The target is an RHS repeat protein from Nocardiopsis kunsanensis, or possibly one domain of it. Its site is a surface of strands rich in aromatic side chains, bordered by loops that mix hydrophobic and charged residues.

Target sequence: MAEDRVRWDALDERFRVRGEAYWGYLTSVTGNGRTRMRQVLDGREEGPVWEWSPVGKLVLQGVLHHPYGRVGPWHEWDETDRLVSETIYDALGNRIIDRRLDEVGNIAHEERYEPARLWRDPETGQERPAPWLWLCPDRGCSRCHRCASTTVDECRHCHPRVLAVTERE

Starting minibinder, 85 residues: MKLSEKLMEKFEKVKEGDPEVREELIEALEEYKDEVIEKGESLEAYYVIQALDTLKAYAMFPGILPVSDSSLRMAINVVAEALKQ

Backbone model:
Amino acid sequence: MAEDRVRWDALDERFRVRGEAYWGYLTSVTGNGRTRMRQVLDGREEGPVWEWSPVGKLVLQGVLHHPYGRVGPWHEWDETDRLVSETIYDALGNRIIDRRLDEVGNIAHEERYEPARLWRDPETGQERPAPWLWLCPDRGCSRCHRCASTTVDECRHCHPRVLAVTERE
Amino acid sequence: MKLSEKLMEKFEKVKEGDPEVREELIEALEEYKDEVIEKGESLEAYYVIQALDTLKAYAMFPGILPVSDSSLRMAINVVAEALKQ
């Protein structure tokens, strides 16, 4: 039986399997030996991402939203299971809050940023900070920012397949 | 909006690794998500969605993910701490 292989299509920036845009999860090993897992919808990085150390300890979690990249809260832990940072992005991928935590879990440093990308209200033309979270207009699937399905059971974006991919260089 | 004491108890019990508590937490978080979204509290909804994504992935891929019970509990504890405020 032929093994499915994931290919990066640089022309339209999509992951593909047998020529089709991939829907599912990808695992990979990063350059520093971490295991990374990320969701891919329609060939694009979309949804949760996690990284684990070589011994299986969680070291990173967050969420990606195409085309902006990182959105929402992002968390990093050290090898002793201590939360060391939280970075919060808005729905347009602007970094808004960066927090560093001390050994007991208190905020040791917090910095706030002005968003570079603003949301433009289509009715008034006013620009303002984006909402924190972009939600799928079809509220039937909270994990799918582009799902048009009205039920979770019929949602095409909930795909329990996992394939390994080789990280570039 | 703040988490109820009942929901907070479910977060604490996930640290004990009980699979039935995980399923109960998923159901409770789906209901809480709907309440928070209805009230327009986007940031709180995002933390809830993050916890749901993690819990569901662990349920979906047992034995495939390099996710331990400890790692799962770490991932959802940030939600509990963020929503205590």

All structures and binding outcomes here were computed by a structure prediction model, and none was measured in an assay. Each design was built on, and compared with, the current lead, initially the starting minibinder. Substitutions always refer to the binder.

The first design, S71I, replaced a helix 4 serine that hydrogen-bonded to the backbone of target G56 and L58. Predicted affinity was lower. Isoleucine lay against target H75 and W77, but its side chain cannot form hydrogen bonds, and the added hydrophobic contact apparently did not compensate.

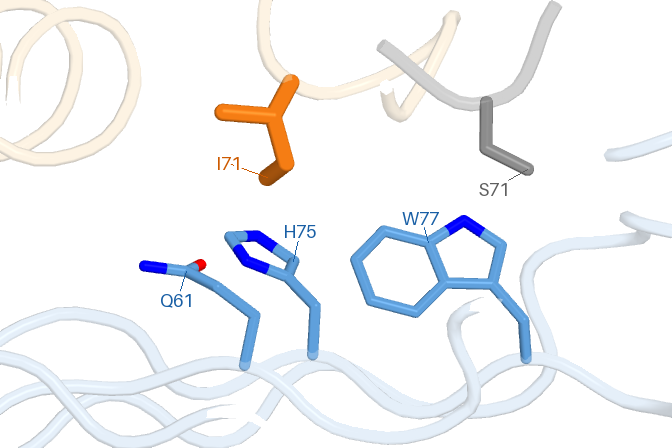
S71I near target Q61, H75 and W77, with the old binder overlaid on the new pose and the old side chain gray, the new one orange and target residues blue. Each close-up shows one of several predicted models, with close polar atoms joined by dashes; the text counts only contacts that most of the models share.

Y46F/F61I/M74F changed three regions. Helix 3's Y46 had touched target G72, P73 and L133; loop residue F61 had lain among target Y25, M37, P160 and V162; and helix 4's M74 had met target L58, W77 and D81. The set was predicted to diminish binding. The binder moved, and although F46 added target V63 and W134, I61 kept only M37 of its old partners and F74 only W77. Lost aromatic coverage at position 61 was one plausible cause.

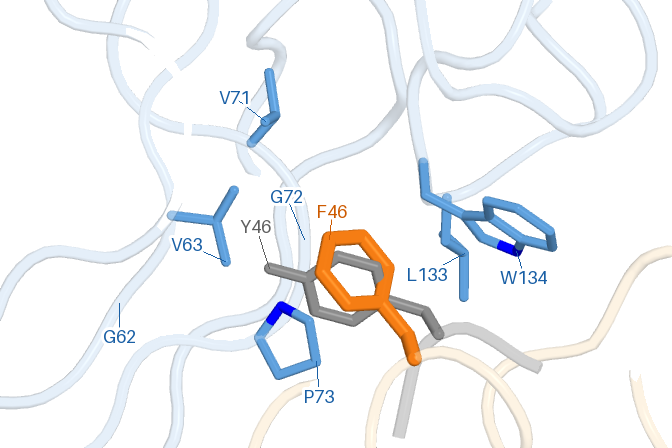
Y46F with target V63, P73, L133 and W134.

L43Y/P66W enlarged two loop residues, which had rested on target I88 and W132 and on target T35 and W52, respectively. It was expected to reduce affinity. Y43 kept the same partners, while W66 contacted target W52 and G56 and hydrogen-bonded to W52 through its backbone. Binder S71 lost both hydrogen bonds, perhaps displaced by the bulkier loop.

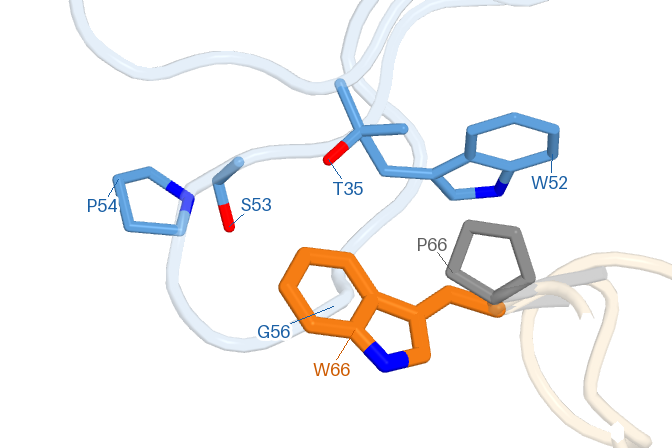
P66W with target T35, W52 and G56.

In E30R/K56Q, helix 2's E30 had only grazed target S142, and helix 3's K56 had sat near the like charge of target R143. The pair was predicted to be damaging. Neither new residue held a lasting contact. Any relief from removing the lysine may have been offset by placing arginine near the same positive target loop.

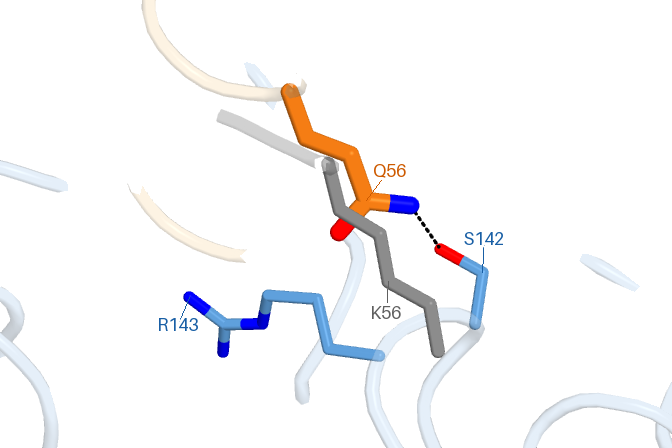
K56Q with target S142 and R143.

Y47F/S70D altered a helix 3 tyrosine that touched target P73 and hydrogen-bonded to target E86, plus a helix 4 serine with no regular partner. It was predicted to be tolerated, without displacing the lead. F47 met target P73 and H75, while D70 stayed unengaged, suggesting that the ring mattered more than its hydroxyl.

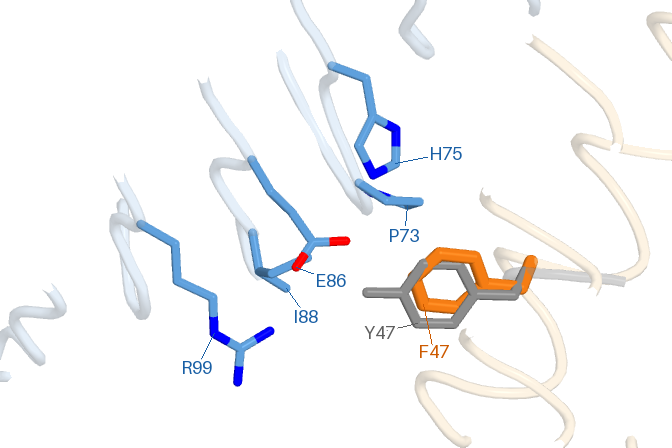
Y47F with target P73, H75 and E86.

V67T gave a hydroxyl to a loop position that had leaned on target W52. This was predicted to boost binding, and it became the current lead. Threonine itself made no persistent contact, but binder S42 gained target L133, Y46 gained target W134, and Q50 hydrogen-bonded to target Q61. The benefit may have come indirectly, through how the loop seated the binder.

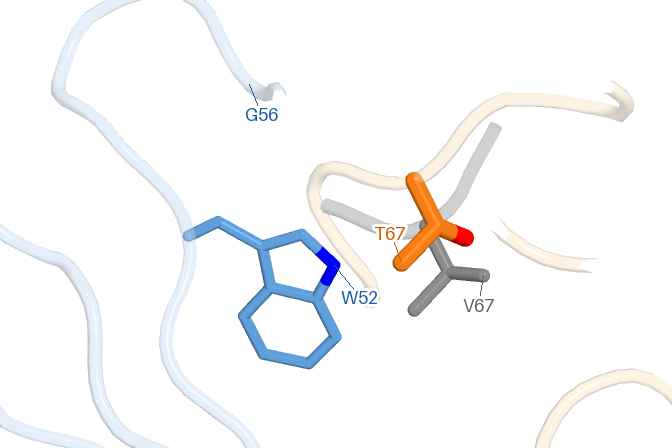
V67T with target W52 and G56.

S42R/L65M/V78I followed. In the loops, S42 had touched target W132 and L133, and L65 target M37 and W52; helix 4's V78 had met target H75, W77 and L83. Predicted affinity fell. M65 kept its partners, but R42 disengaged, I78 lost L83, and the binder's new hydrogen bond to target Q61 vanished. Arginine may have suited that hydrophobic edge poorly.

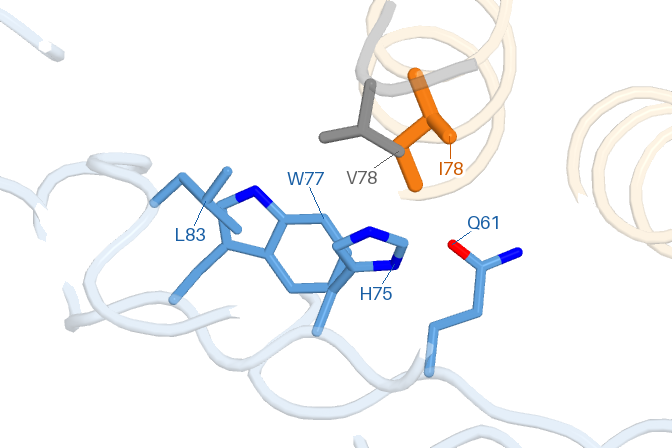
V78I with target H75, W77 and L83.

F61Y/P66A changed the phenylalanine among target Y25, M37, P160 and V162, and the proline against target W52. It was expected to reduce affinity. Y61 retained only Y25 and M37, and A66 lost contact. An added hydroxyl in a hydrophobic patch or a more flexible loop could each have been responsible.

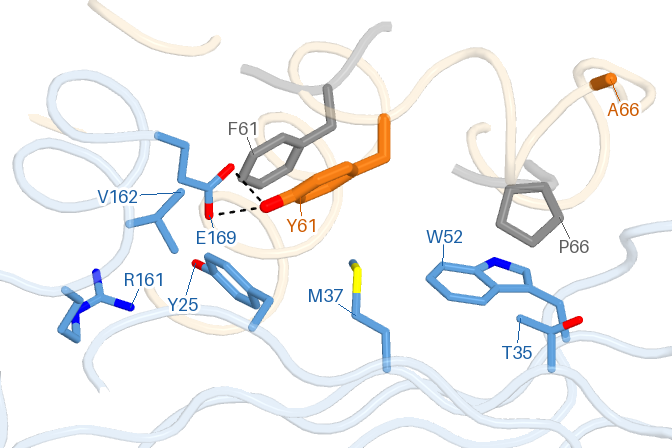
F61Y/P66A with target Y25, M37, W52 and V162.

D53E/F61M/S71D replaced the same phenylalanine, a helix 3 aspartate against target P48, and S71, by then only brushing target W52 and G56 to L58. Predicted affinity was again lower. The binder repositioned, with E53 still on target P48, D71 on target L58 and M61 reaching only target Y25. Every replacement for F61 thus lost target P160 and V162, though none was tested alone.

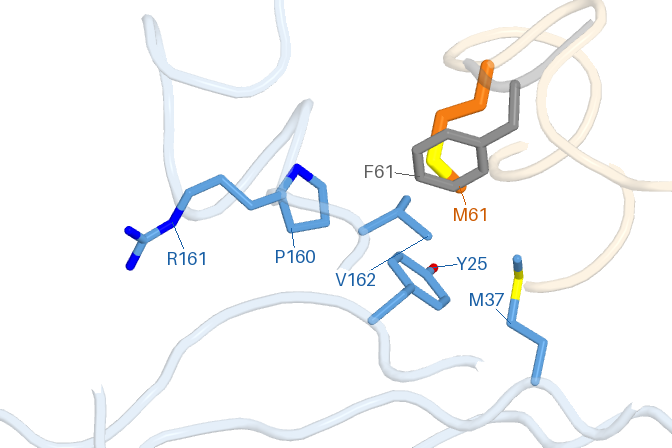
F61M with target Y25, M37, P160 and V162.

Q50N shortened a helix 3 side chain that hydrogen-bonded to target Q61 and the backbone of target P73. The substitution was predicted to be damaging. Asparagine kept only the P73 bond, probably lacking the reach to bridge both in this pose.

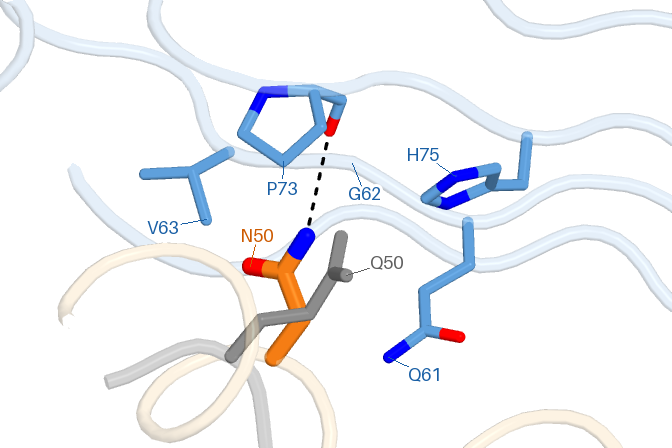
Q50N with target Q61 and P73.

E38K reversed the charge of a helix 2 residue that had no consistent target partner. Predicted affinity was essentially unchanged, and the lead was kept. Lysine also found no partner, as would fit a position outside the interface.

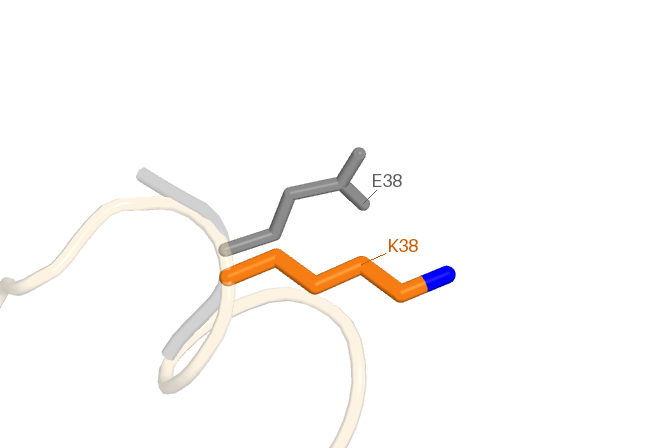
E38K, with no target residue close enough to be drawn.

L43Y/I49L revisited the leucine against target I88 and W132, along with a helix 3 isoleucine that skimmed target L133. The combination was predicted to diminish binding. L49 remained marginal, while Y43 traded W132 for target I97 and a hydrogen bond to target R99. Both designs containing L43Y had lower predicted affinity, hinting that tyrosine fitted poorly, though neither isolated it.

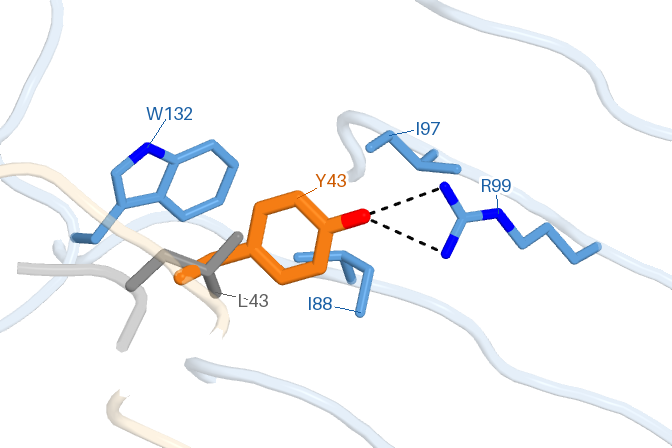
L43Y with target I88, I97, R99 and W132.

E38K/T67A/A75Q changed two residues without stable contacts and a helix 4 alanine at the fringe of target L58, Q61 and W77. It was expected to reduce affinity. Q75 hydrogen-bonded to target Q61, but binder S42 and V78 lost contacts. Since E38K alone had been neutral, crowding by glutamine or loss of the threonine was the likelier cause.

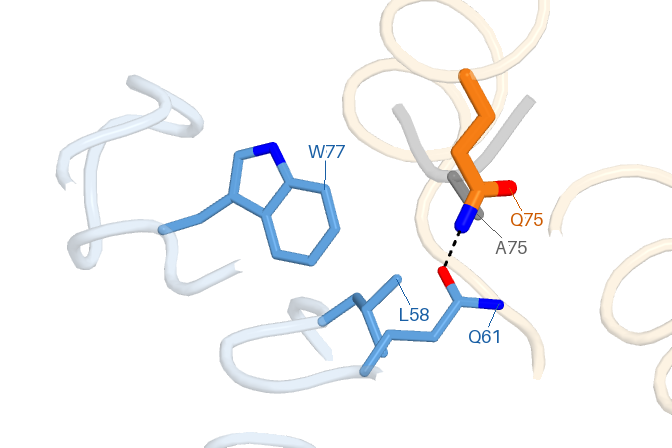
A75Q with target L58, Q61 and W77.

Y46P/S71Y removed a tyrosine spread over target V71 to P73 and W132 to W134, and enlarged the loosely engaged S71. The pair was predicted to be advantageous and became the current lead. In a new binding orientation, P46 met target P73, W132 and L133, while Y71 lay on target L58 and W77 and hydrogen-bonded to target Q61. Proline is often accommodated near the start of a helix and may have let helix 3 settle differently, though either substitution could have contributed.

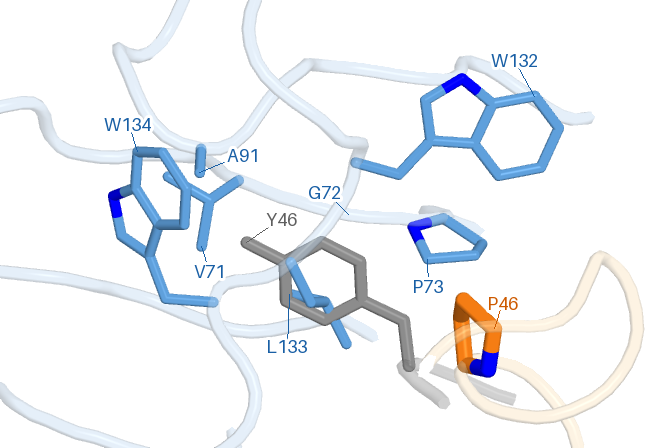
Y46P with target P73, W132, L133 and W134.

Q50N/Y71S/M74R replaced the glutamine against target Q61 and P73, that newly placed tyrosine, and a methionine that had by then drifted out of contact. It was expected to enhance affinity and was carried forward as the current lead. The binder resettled, and R74 formed a salt bridge with target D81, lay along target W77 and, like S71, hydrogen-bonded to the backbone of target L58. N50 bonded to the backbone of target P73 and, through its own backbone, to target Q61. Arginine suited this pairing of acid and aromatic ring, but the gain could not be assigned to it alone. Q50N's earlier predicted penalty suggested that its effect depended on context.

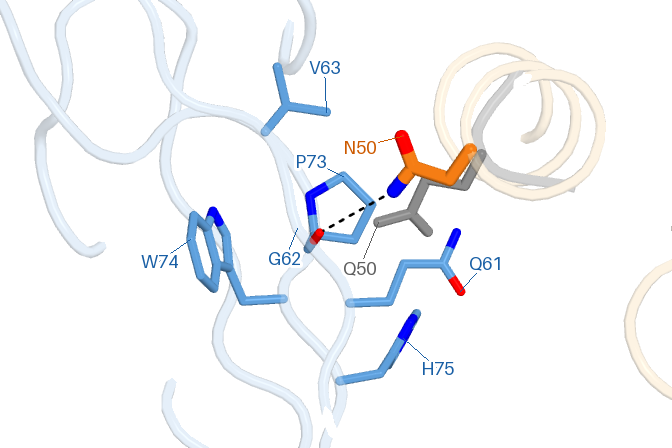
Q50N with target Q61, P73 and H75.

E41P replaced a loop glutamate that touched target W132. It was predicted to be tolerated, and the lead stood. P41 met target L133 and L135, while binder P46 and I49 lost target W134, possibly an even exchange.

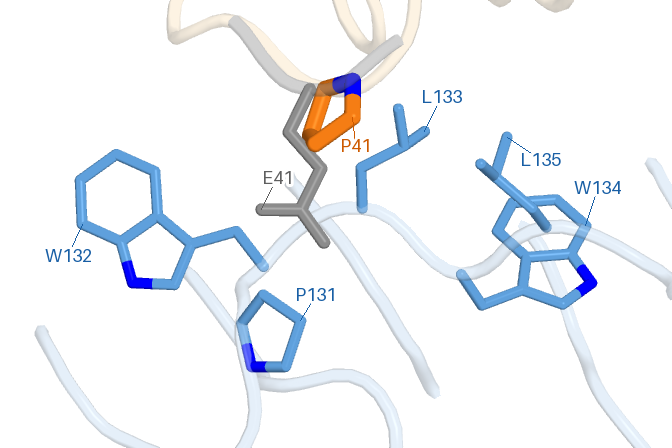
E41P with target W132, L133, W134 and L135.

P46L replaced the proline nestled against target P73, L133 and W134. Predicted affinity was far lower. Leucine touched target P73, W132 and L133, but the binder shifted, losing the salt bridge from D34 to target R143, I49's contact with target W134 and N50's bond to target Q61. Proline's compact, rigid ring had probably helped set the orientation on which these depended.

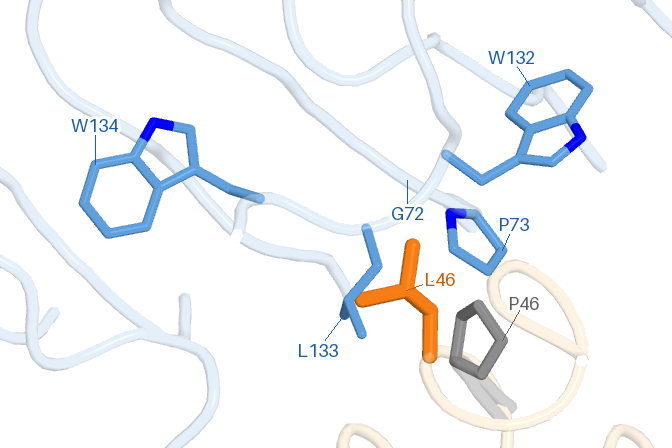
P46L with target P73, W132, L133 and W134.

The best design overall came from Q50N/Y71S/M74R and differed from the start by Y46P/Q50N/V67T/M74R. Its predicted affinity was far higher than the starting minibinder's, and its interface was modelled with confidence.

Final sequence: MKLSEKLMEKFEKVKEGDPEVREELIEALEEYKDEVIEKGESLEAPYVINALDTLKAYAMFPGILPTSDSSLRRAINVVAEALKQ

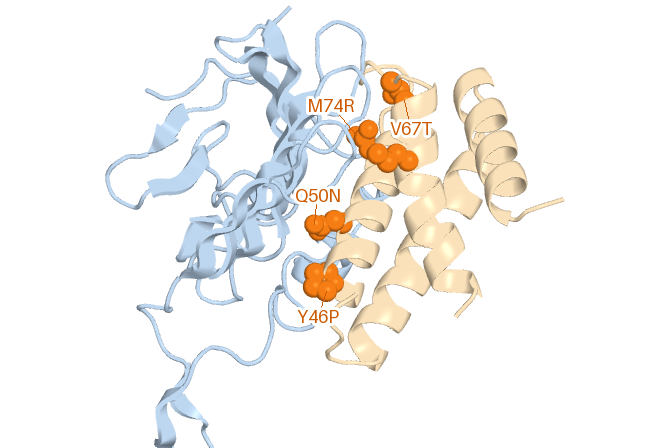
The final complex, with the target pale blue, the binder pale orange and side chains that differ from the start as orange spheres.

The predictions favored a binder anchored along helix 3, with proline at 46 against target P73, L133 and W134, an aromatic ring at 47 beside target P73 and H75, and an amide at 50 near target Q61 and P73. The following loop did best with phenylalanine at 61 covering target Y25, M37, P160 and V162, proline at 66 and threonine at 67. On helix 4, the favored pairing was serine at 71 and arginine at 74, engaging target L58, W77 and D81. Acidic binder residues at 30 and 34 complemented target R143, while positions 38 and 41 accepted change.

The substitutions most clearly to avoid were leucine for P46 and isoleucine for S71. Replacing F61 or P66, or introducing tyrosine at 43 or arginine at 30 or 42, was also disfavored, though only in combinations. Added bulk or an extra hydrogen bond often failed to raise predicted affinity when contacts elsewhere were lost.